The target is TPD1 protein homolog 1-like, from the plant subfamily Myrtoideae. The site addressed here is a face made largely of β-strands, where small polar and aliphatic side chains lie near exposed arginines. All structures and binding effects described below were predicted by a model, and none is an experimental finding.

Target sequence: MAVFSHRRLVLHGSSSECTNRDISISQSRDSSSSGIPQFIVQIVNTCAAPRCSPSGIHLHCGWFASARVVNPRRFKRLSYDDCLVNGGEALNPSQIVRFTYSNSFMYPLVFKYAKFC

Starting antibody Fv: VH: DVQLQESGPSLVKPSQTLSLTCSVTGDSVSSNDWSWIRKFPGNRLEYMGYVSSSGSATYNPSLKSRISITRDTSKNQYYLDLNSVTTEDTATYYCANLALDYWGQGTLVTVSA VL: DIVLTQSPATLSVTPGNSVSLSCRASQSVSIWFHWYQQKSHESPRLLIKYATTRASGIPSRFRGRGRGTRFRLSINSVETEDFGMYFCQQLFQMPWTFGGGTKLEIK

Residues are numbered sequentially along each chain, not by an antibody numbering scheme. In the starting model, the light chain covered the strands around target Ser26, Gln42 and Val44, while the heavy chain met target Arg74 and Arg98. Each mutant was built from the best design up to that point, called the parent.

## Mutant 1

The mutations were heavy-chain Tyr50→Gln + light-chain Trp32→Ser. The tyrosine had hydrogen-bonded to target Arg98 and lain against it, and the tryptophan had covered target Ser24, Ile25, Ser26, Gln42, Ile43 and Val44. With these in place, the target was predicted to be engaged far worse than by the parent. No reliable pose emerged. Losing two aromatic rings probably removed too much packing surface.

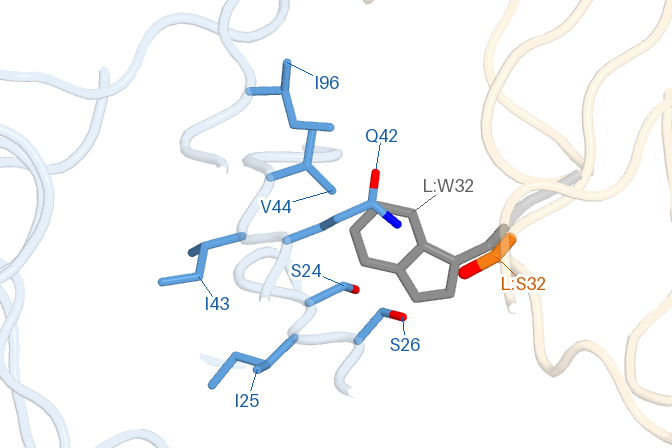
Light-chain Trp32→Ser is overlaid on the parent's pose near target Ser24, Ser26, Gln42 and Val44, with the old side chain gray, the new one orange and the target blue. Dashes in these pictures mark polar contacts in a single prediction; only those that persist from model to model count as bonds in the text.

## Mutant 2

Light-chain Trp32→Phe + Phe33→Leu changed the ring over target Ser24 to Ser26 and Gln42 to Val44, along with a neighbor that had no stable target contact. Introduced into the parent, the pair produced a large gain in predicted binding and was carried forward.

Light-chain Phe32 kept all of those contacts except target Ile43, and Leu33 stayed off the target. The pose shifted, bringing heavy-chain Tyr50 and Thr58 into hydrogen bonds with target Asp30. Bonds from heavy-chain Ser53 to target Arg74 and from the light-chain Phe92 backbone to target Ser26 were lost. The smaller ring may have let the Fv seat better, though the leucine could have helped by reshaping the loop.

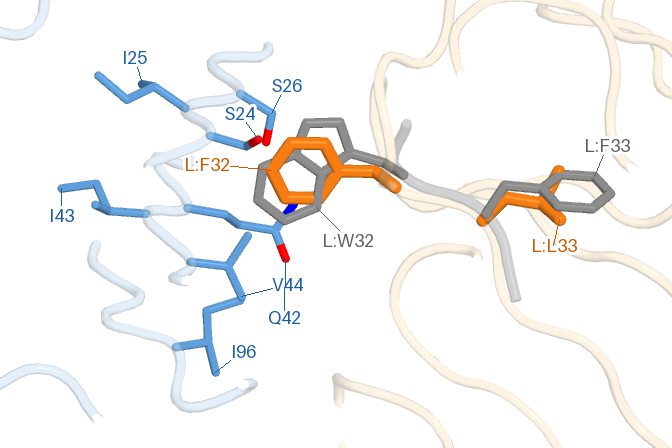
Light-chain Trp32→Phe + Phe33→Leu are shown with target Ser24, Ser26, Gln42 and Val44.

## Mutant 3

In light-chain Phe32→Trp + Trp96→Met, the phenylalanine had rested on the strands bearing target Ser26 and Val44, and the tryptophan on target Ile40. As a result of the pair, predicted affinity fell steeply. The model could not place the Fv with confidence. Restoring the larger ring may have undone the previous gain, while flexible methionine may have supported the interface poorly.

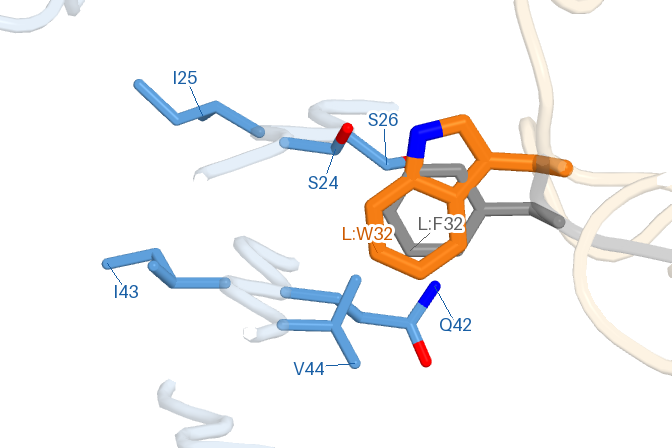
Light-chain Phe32→Trp is shown with target Ser24, Ser26, Gln42 and Val44.

## Mutant 4

Next came heavy-chain Leu98→Pro + light-chain Phe32→Tyr, replacing residues that had packed against target Arg98 and the Ser26 and Val44 strands, respectively. The predicted call was sharply reduced binding, and the pose was uncertain. Proline restricts the backbone, and tyrosine adds a hydroxyl that needs room and a partner. Either could have been responsible.

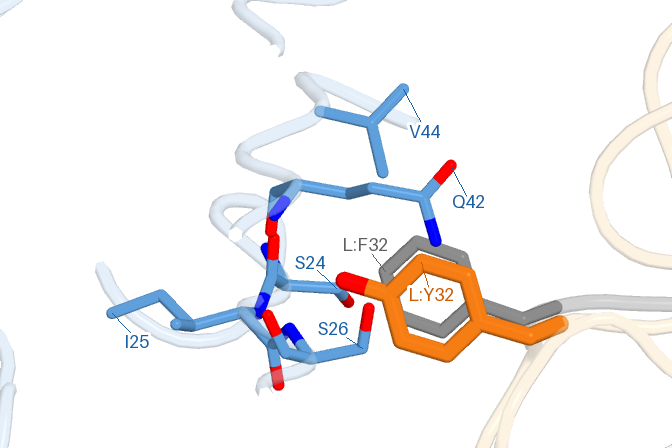
Light-chain Phe32→Tyr is overlaid on the parent's pose near target Ser24, Ser26, Gln42 and Val44.

## Mutant 5

Heavy-chain Tyr50→Phe + light-chain Phe92→Val altered a hydrogen-bond donor to target Asp30 and a ring lying on target Ser26. Calculations indicated that the pair strongly disfavored complex formation. No dependable pose was found. Phenylalanine cannot make that bond and valine covers less surface, so both losses may have counted.

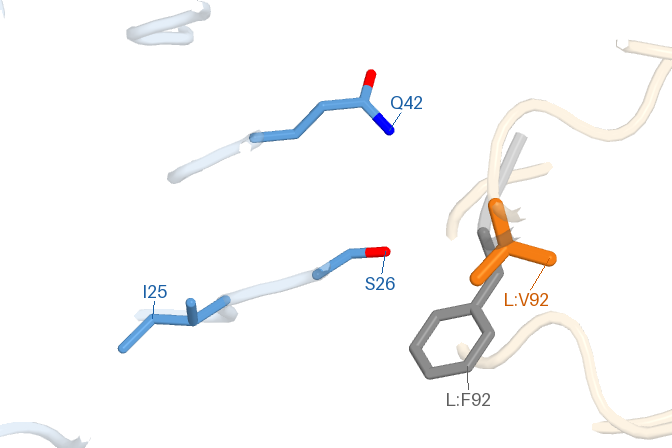
Light-chain Phe92→Val is shown with target Ile25, Ser26 and Gln42.

## Mutant 6

The mutations were light-chain Thr53→Asn + Met94→Leu. The threonine had hydrogen-bonded to target Ser94, while the methionine had touched target Asp30 and Ile40 and made a backbone hydrogen bond to target Ser28. With both in place, the modelled target was engaged better, and this mutant became the parent.

Both new residues kept those contacts. The heavy-chain Tyr59 backbone gained a hydrogen bond to target Ser32, while bonds from heavy-chain Tyr50 to target Asp30 and heavy-chain Thr58 to target Gln38 disappeared. Leucine may fill the space with less flexibility than methionine, but the contacts did not show which mutation helped.

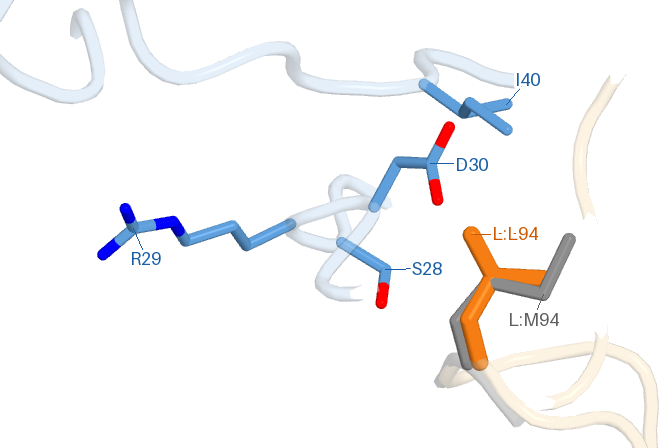
Light-chain Met94→Leu is shown with target Ser28, Asp30 and Ile40.

## Mutant 7

Light-chain Tyr50→Ile + Asn53→Ile replaced a ring on target Val44 and Ile96 and an amide bonded to target Ser94. Introduced into the parent, they produced a large loss in predicted binding. The isoleucines touched the same residues, but the hydrogen bond was gone. The pose moved, and light-chain Phe32 left target Ile25. Nonpolar packing was probably a poor substitute beside the serine hydroxyl, and losing the ring may have added to the cost.

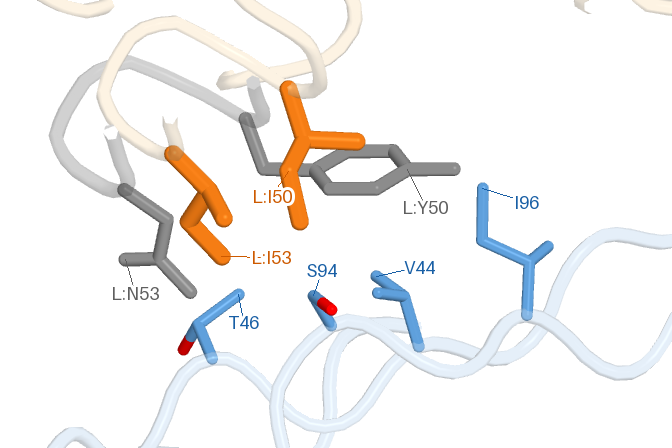
Light-chain Tyr50→Ile + Asn53→Ile are shown with target Val44, Thr46, Ser94 and Ile96.

## Mutant 8

In light-chain Phe92→Leu + Leu94→Ser, the phenylalanine had covered target Ser26, and the leucine had held target Ser28, Asp30 and Ile40. As a result, computed affinity decreased greatly. Both new residues only grazed the target. In the shifted pose, heavy-chain Thr58 and Tyr59 lost their hold on target Asp30 and Ser32, although heavy-chain Asp33 gained a salt bridge to target Arg74. Smaller side chains seemed to leave CDR-L3 too loosely anchored.

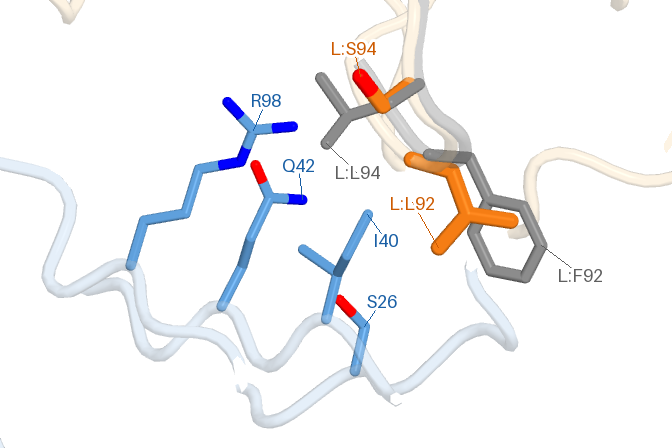
Light-chain Phe92→Leu + Leu94→Ser are shown near target Ser26, Ile40, Gln42 and Arg98, with the parent overlaid on the new pose.

## Mutant 9

Light-chain Gln93→Lys + Leu94→Gly changed a residue that had brushed target Ser28 and the leucine on target Asp30 and Ile40. The prediction was for greatly reduced binding. The lysine packed against target Ser28, but the glycine made no lasting contact, even through its backbone. The heavy chain again let go of target Asp30 and Ser32, gaining bonds to target Arg74 and Arg98. The resemblance to mutant 8 suggested that a hydrophobic side chain at light-chain 94 helped set the whole pose.

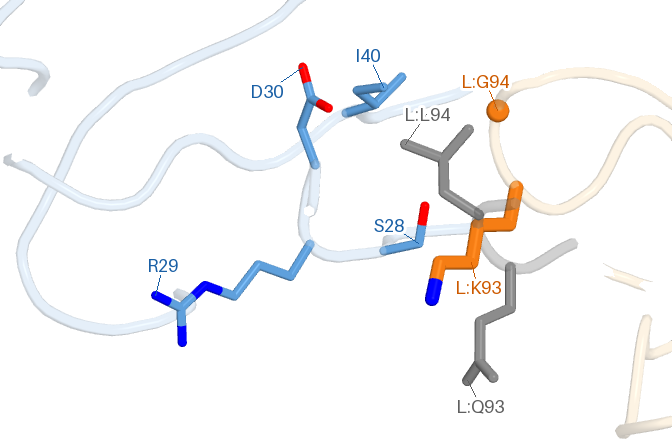
Light-chain Gln93→Lys + Leu94→Gly are shown with target Ser28, Arg29, Asp30 and Ile40.

## Mutant 10

Heavy-chain Leu98→Ile + light-chain Phe32→Tyr revisited the contacts with target Arg98 and the Ser26 and Val44 strands. Calculations indicated that complex formation was heavily disfavored, and no trustworthy pose resulted. Since isoleucine is a milder replacement than proline, suspicion shifted toward the tyrosine shared with mutant 4.

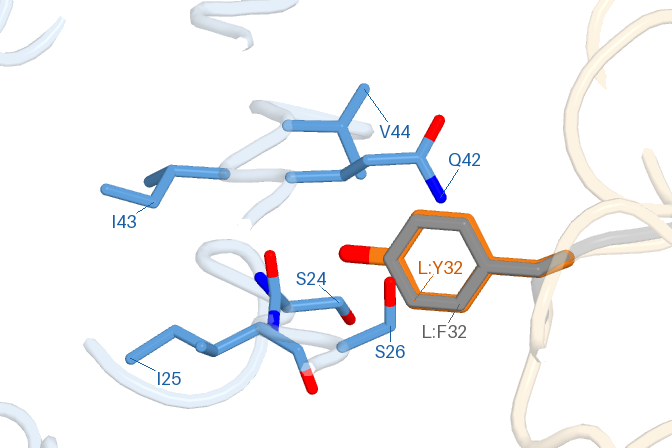
Light-chain Phe32→Tyr is overlaid on the parent's pose beside target Ile25, Ser26, Gln42 and Val44.

## Mutant 11

The mutations were heavy-chain Thr58→Leu + Leu98→Arg. The threonine had touched and hydrogen-bonded to target Asp30, and the leucine had lain along target Arg98. With these in place, predicted engagement was far worse than the parent's. Heavy-chain Leu58 kept the packing without the bond, and the new arginine sat close to target Arg98. Repulsion between the two positive charges was a likely contributor.

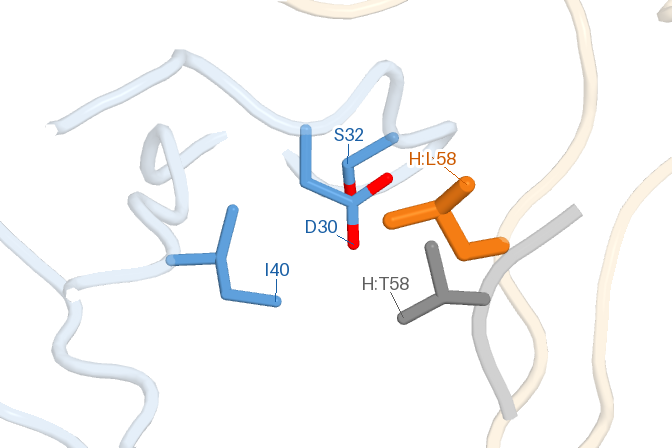
Heavy-chain Thr58→Leu is shown with target Asp30, Ser32 and Ile40.

## Mutant 12

Heavy-chain Tyr59→Phe + light-chain Leu94→Val altered a residue that had touched target Ser32 and bonded to it through the backbone, plus the leucine at target Ser28, Asp30 and Ile40. Introduced into the parent, they produced essentially no net change in predicted binding and were not kept. The phenylalanine preserved both contacts, so the hydroxyl appeared dispensable. The valine lost the leucine's packing but retained the backbone bond to target Ser28, which may be the more important interaction.

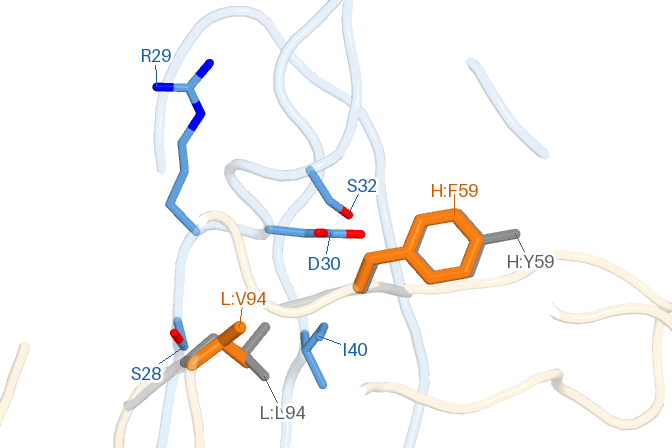
Heavy-chain Tyr59→Phe + light-chain Leu94→Val are shown with target Ser28, Asp30, Ser32 and Ile40.

## Mutant 13

In light-chain Tyr50→Arg + Leu91→Phe, the tyrosine had rested on target Val44 and Ile96, and the leucine backbone had bonded to target Gln42. As a result of the pair, predicted affinity dropped sharply. The model did not settle on a pose. A charge probably suited the aliphatic patch poorly, and the added ring may have crowded the interface.

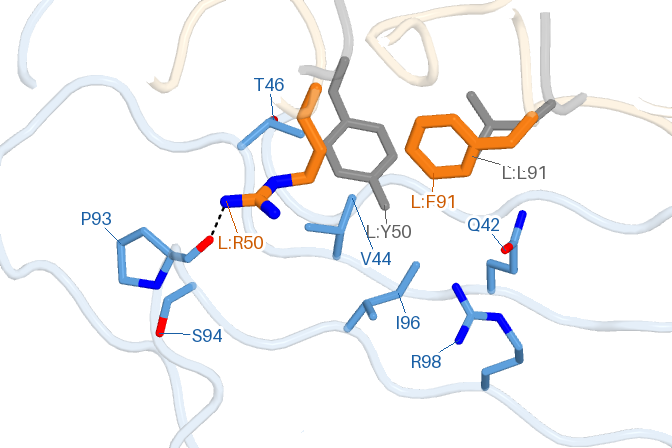
Light-chain Tyr50→Arg + Leu91→Phe are shown with target Gln42, Val44, Ile96 and Arg98.

## Mutant 14

Light-chain Phe32→Tyr + Asn53→Thr changed the ring on the target Ser26 and Val44 strands and the amide bonded to target Ser94. The predicted call was much weaker binding, with no convincing pose. Threonine had made that bond in an earlier parent, so the tyrosine was the likelier cause.

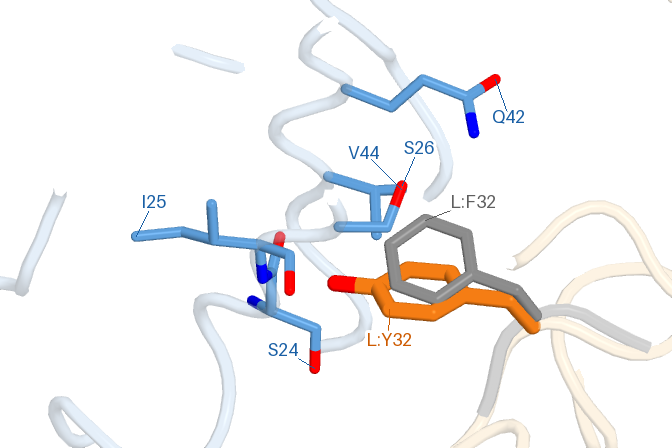
Light-chain Phe32→Tyr is overlaid on the parent's pose with target Ser24, Ile25, Ser26 and Val44.

## Mutant 15

Heavy-chain Asp33→Ala + Leu98→His replaced two neighbors of target Arg98, the aspartate in marginal contact and the leucine packed against it. Calculations indicated that the pair strongly disfavored the complex, whose geometry was left uncertain. Removing a negative charge and a nonpolar surface together may have left the arginine poorly accommodated.

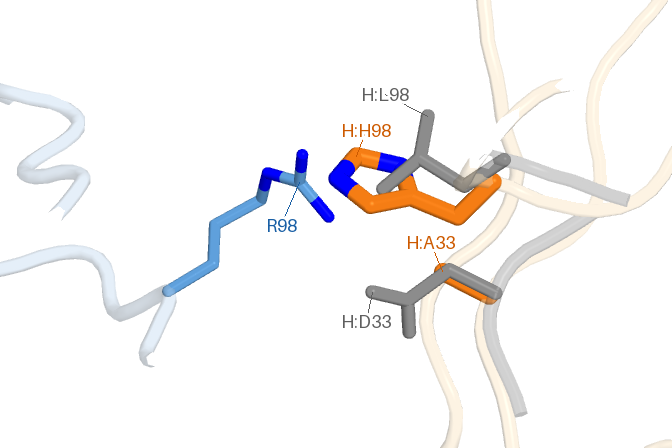
Heavy-chain Asp33→Ala + Leu98→His are overlaid on the parent's pose beside target Arg98.

## Mutant 16

The mutations were heavy-chain Leu98→Tyr + light-chain Asn53→Thr, at the contacts with target Arg98 and Ser94. With these in place, the target was predicted to be engaged worse than by the parent. The tyrosine still packed against the arginine, and the threonine both touched and bonded to the serine, so the contacts did not explain the loss. That a pose survived with this threonine pointed again to light-chain Tyr32 in mutant 14.

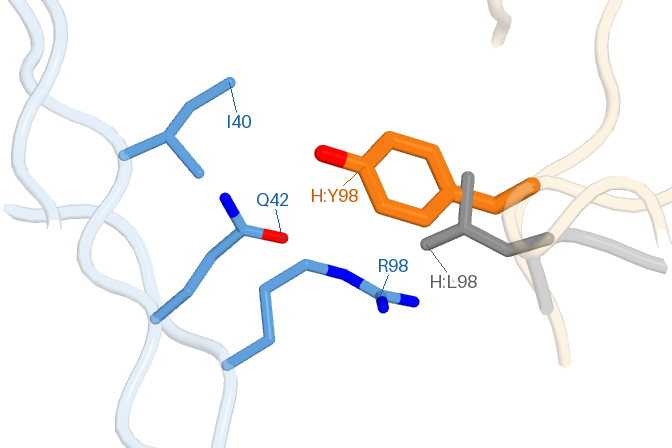
Heavy-chain Leu98→Tyr is shown with target Ile40, Gln42 and Arg98.

## Mutant 17

Heavy-chain Thr58→Val + Ala99→Pro changed the threonine bonded to target Asp30 and a CDR-H3 residue with no persistent target contact. Introduced into the parent, they produced a gain in predicted binding and were carried forward. The valine packed against target Asp30 without a hydrogen bond, and the proline remained off the target. That bond was apparently expendable, which strengthened the case against the arginine in mutant 11. Proline may have stiffened CDR-H3 usefully, but neither mutation was tested alone.

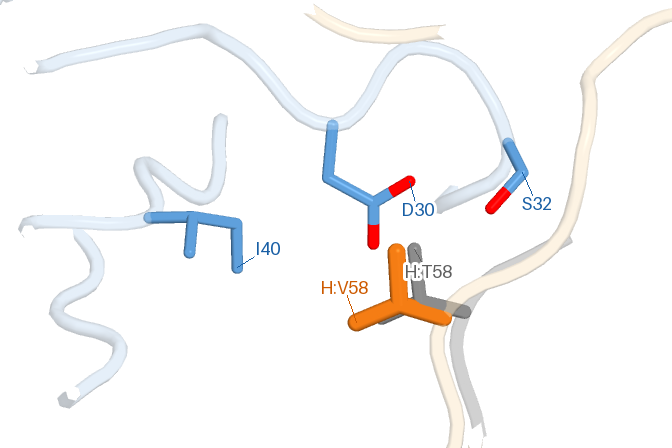
Heavy-chain Thr58→Val is shown with target Asp30, Ser32 and Ile40.

## Mutant 18

In light-chain Phe32→Tyr + Asn53→Tyr, the phenylalanine had covered target Ser24, Ile25, Ser26 and Val44, and the asparagine had bonded to target Ser94 and the backbone of target Thr46. As a result, predicted affinity decreased greatly. Like every mutant with light-chain Tyr32, this one lacked a credible pose. The hydroxyl may not fit against these strands, and the second tyrosine was probably too long to reproduce the amide's bonds.

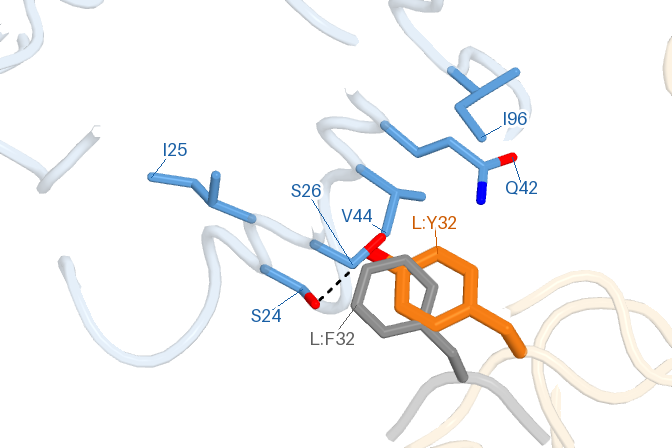
Light-chain Phe32→Tyr is shown with target Ser24, Ser26, Gln42, Val44 and Ile96.

## The final design

Mutant 17 was the best overall, with a confidently modelled interface and far better predicted binding than the start. It carried light-chain Trp32→Phe + Phe33→Leu + Thr53→Asn + Met94→Leu and heavy-chain Thr58→Val + Ala99→Pro.

Final sequence: VH: DVQLQESGPSLVKPSQTLSLTCSVTGDSVSSNDWSWIRKFPGNRLEYMGYVSSSGSAVYNPSLKSRISITRDTSKNQYYLDLNSVTTEDTATYYCANLPLDYWGQGTLVTVSA VL: DIVLTQSPATLSVTPGNSVSLSCRASQSVSIFLHWYQQKSHESPRLLIKYATNRASGIPSRFRGRGRGTRFRLSINSVETEDFGMYFCQQLFQLPWTFGGGTKLEIK

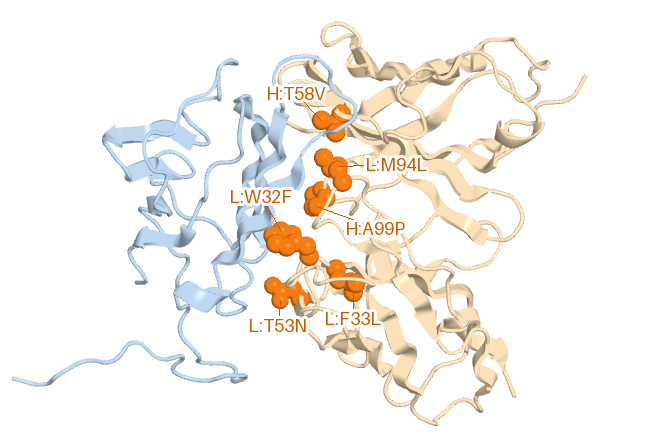
The whole final complex is shown with the target pale blue, the binder pale orange and the side chains that differ from the start as orange spheres.

Because mutations came in pairs, preferences at single positions remain inferences. On the target's strands, the predictions favored phenylalanine at light-chain 32 over Ser24 to Ser26 and Val44, flanked by light-chain Tyr50 on Val44 and Ile96 and light-chain Phe92 on Ser26. They favored a compact hydrogen-bonding side chain, such as asparagine, at light-chain 53 for target Ser94. At light-chain 94 they favored leucine or valine, preserving the backbone bond to target Ser28.

In the heavy chain, the predictions favored Leu98 against target Arg98, with Asp33 supplying the final model's salt bridge to that arginine. Valine at heavy-chain 58 suited target Asp30 when paired with heavy-chain Pro99, and either tyrosine or phenylalanine at heavy-chain 59 kept the backbone bond to target Ser32.

The predictions argued against tyrosine or serine at light-chain 32, serine or glycine at light-chain 94, replacing the rings at light-chain 50 and 92, and placing a positive charge beside target Arg98.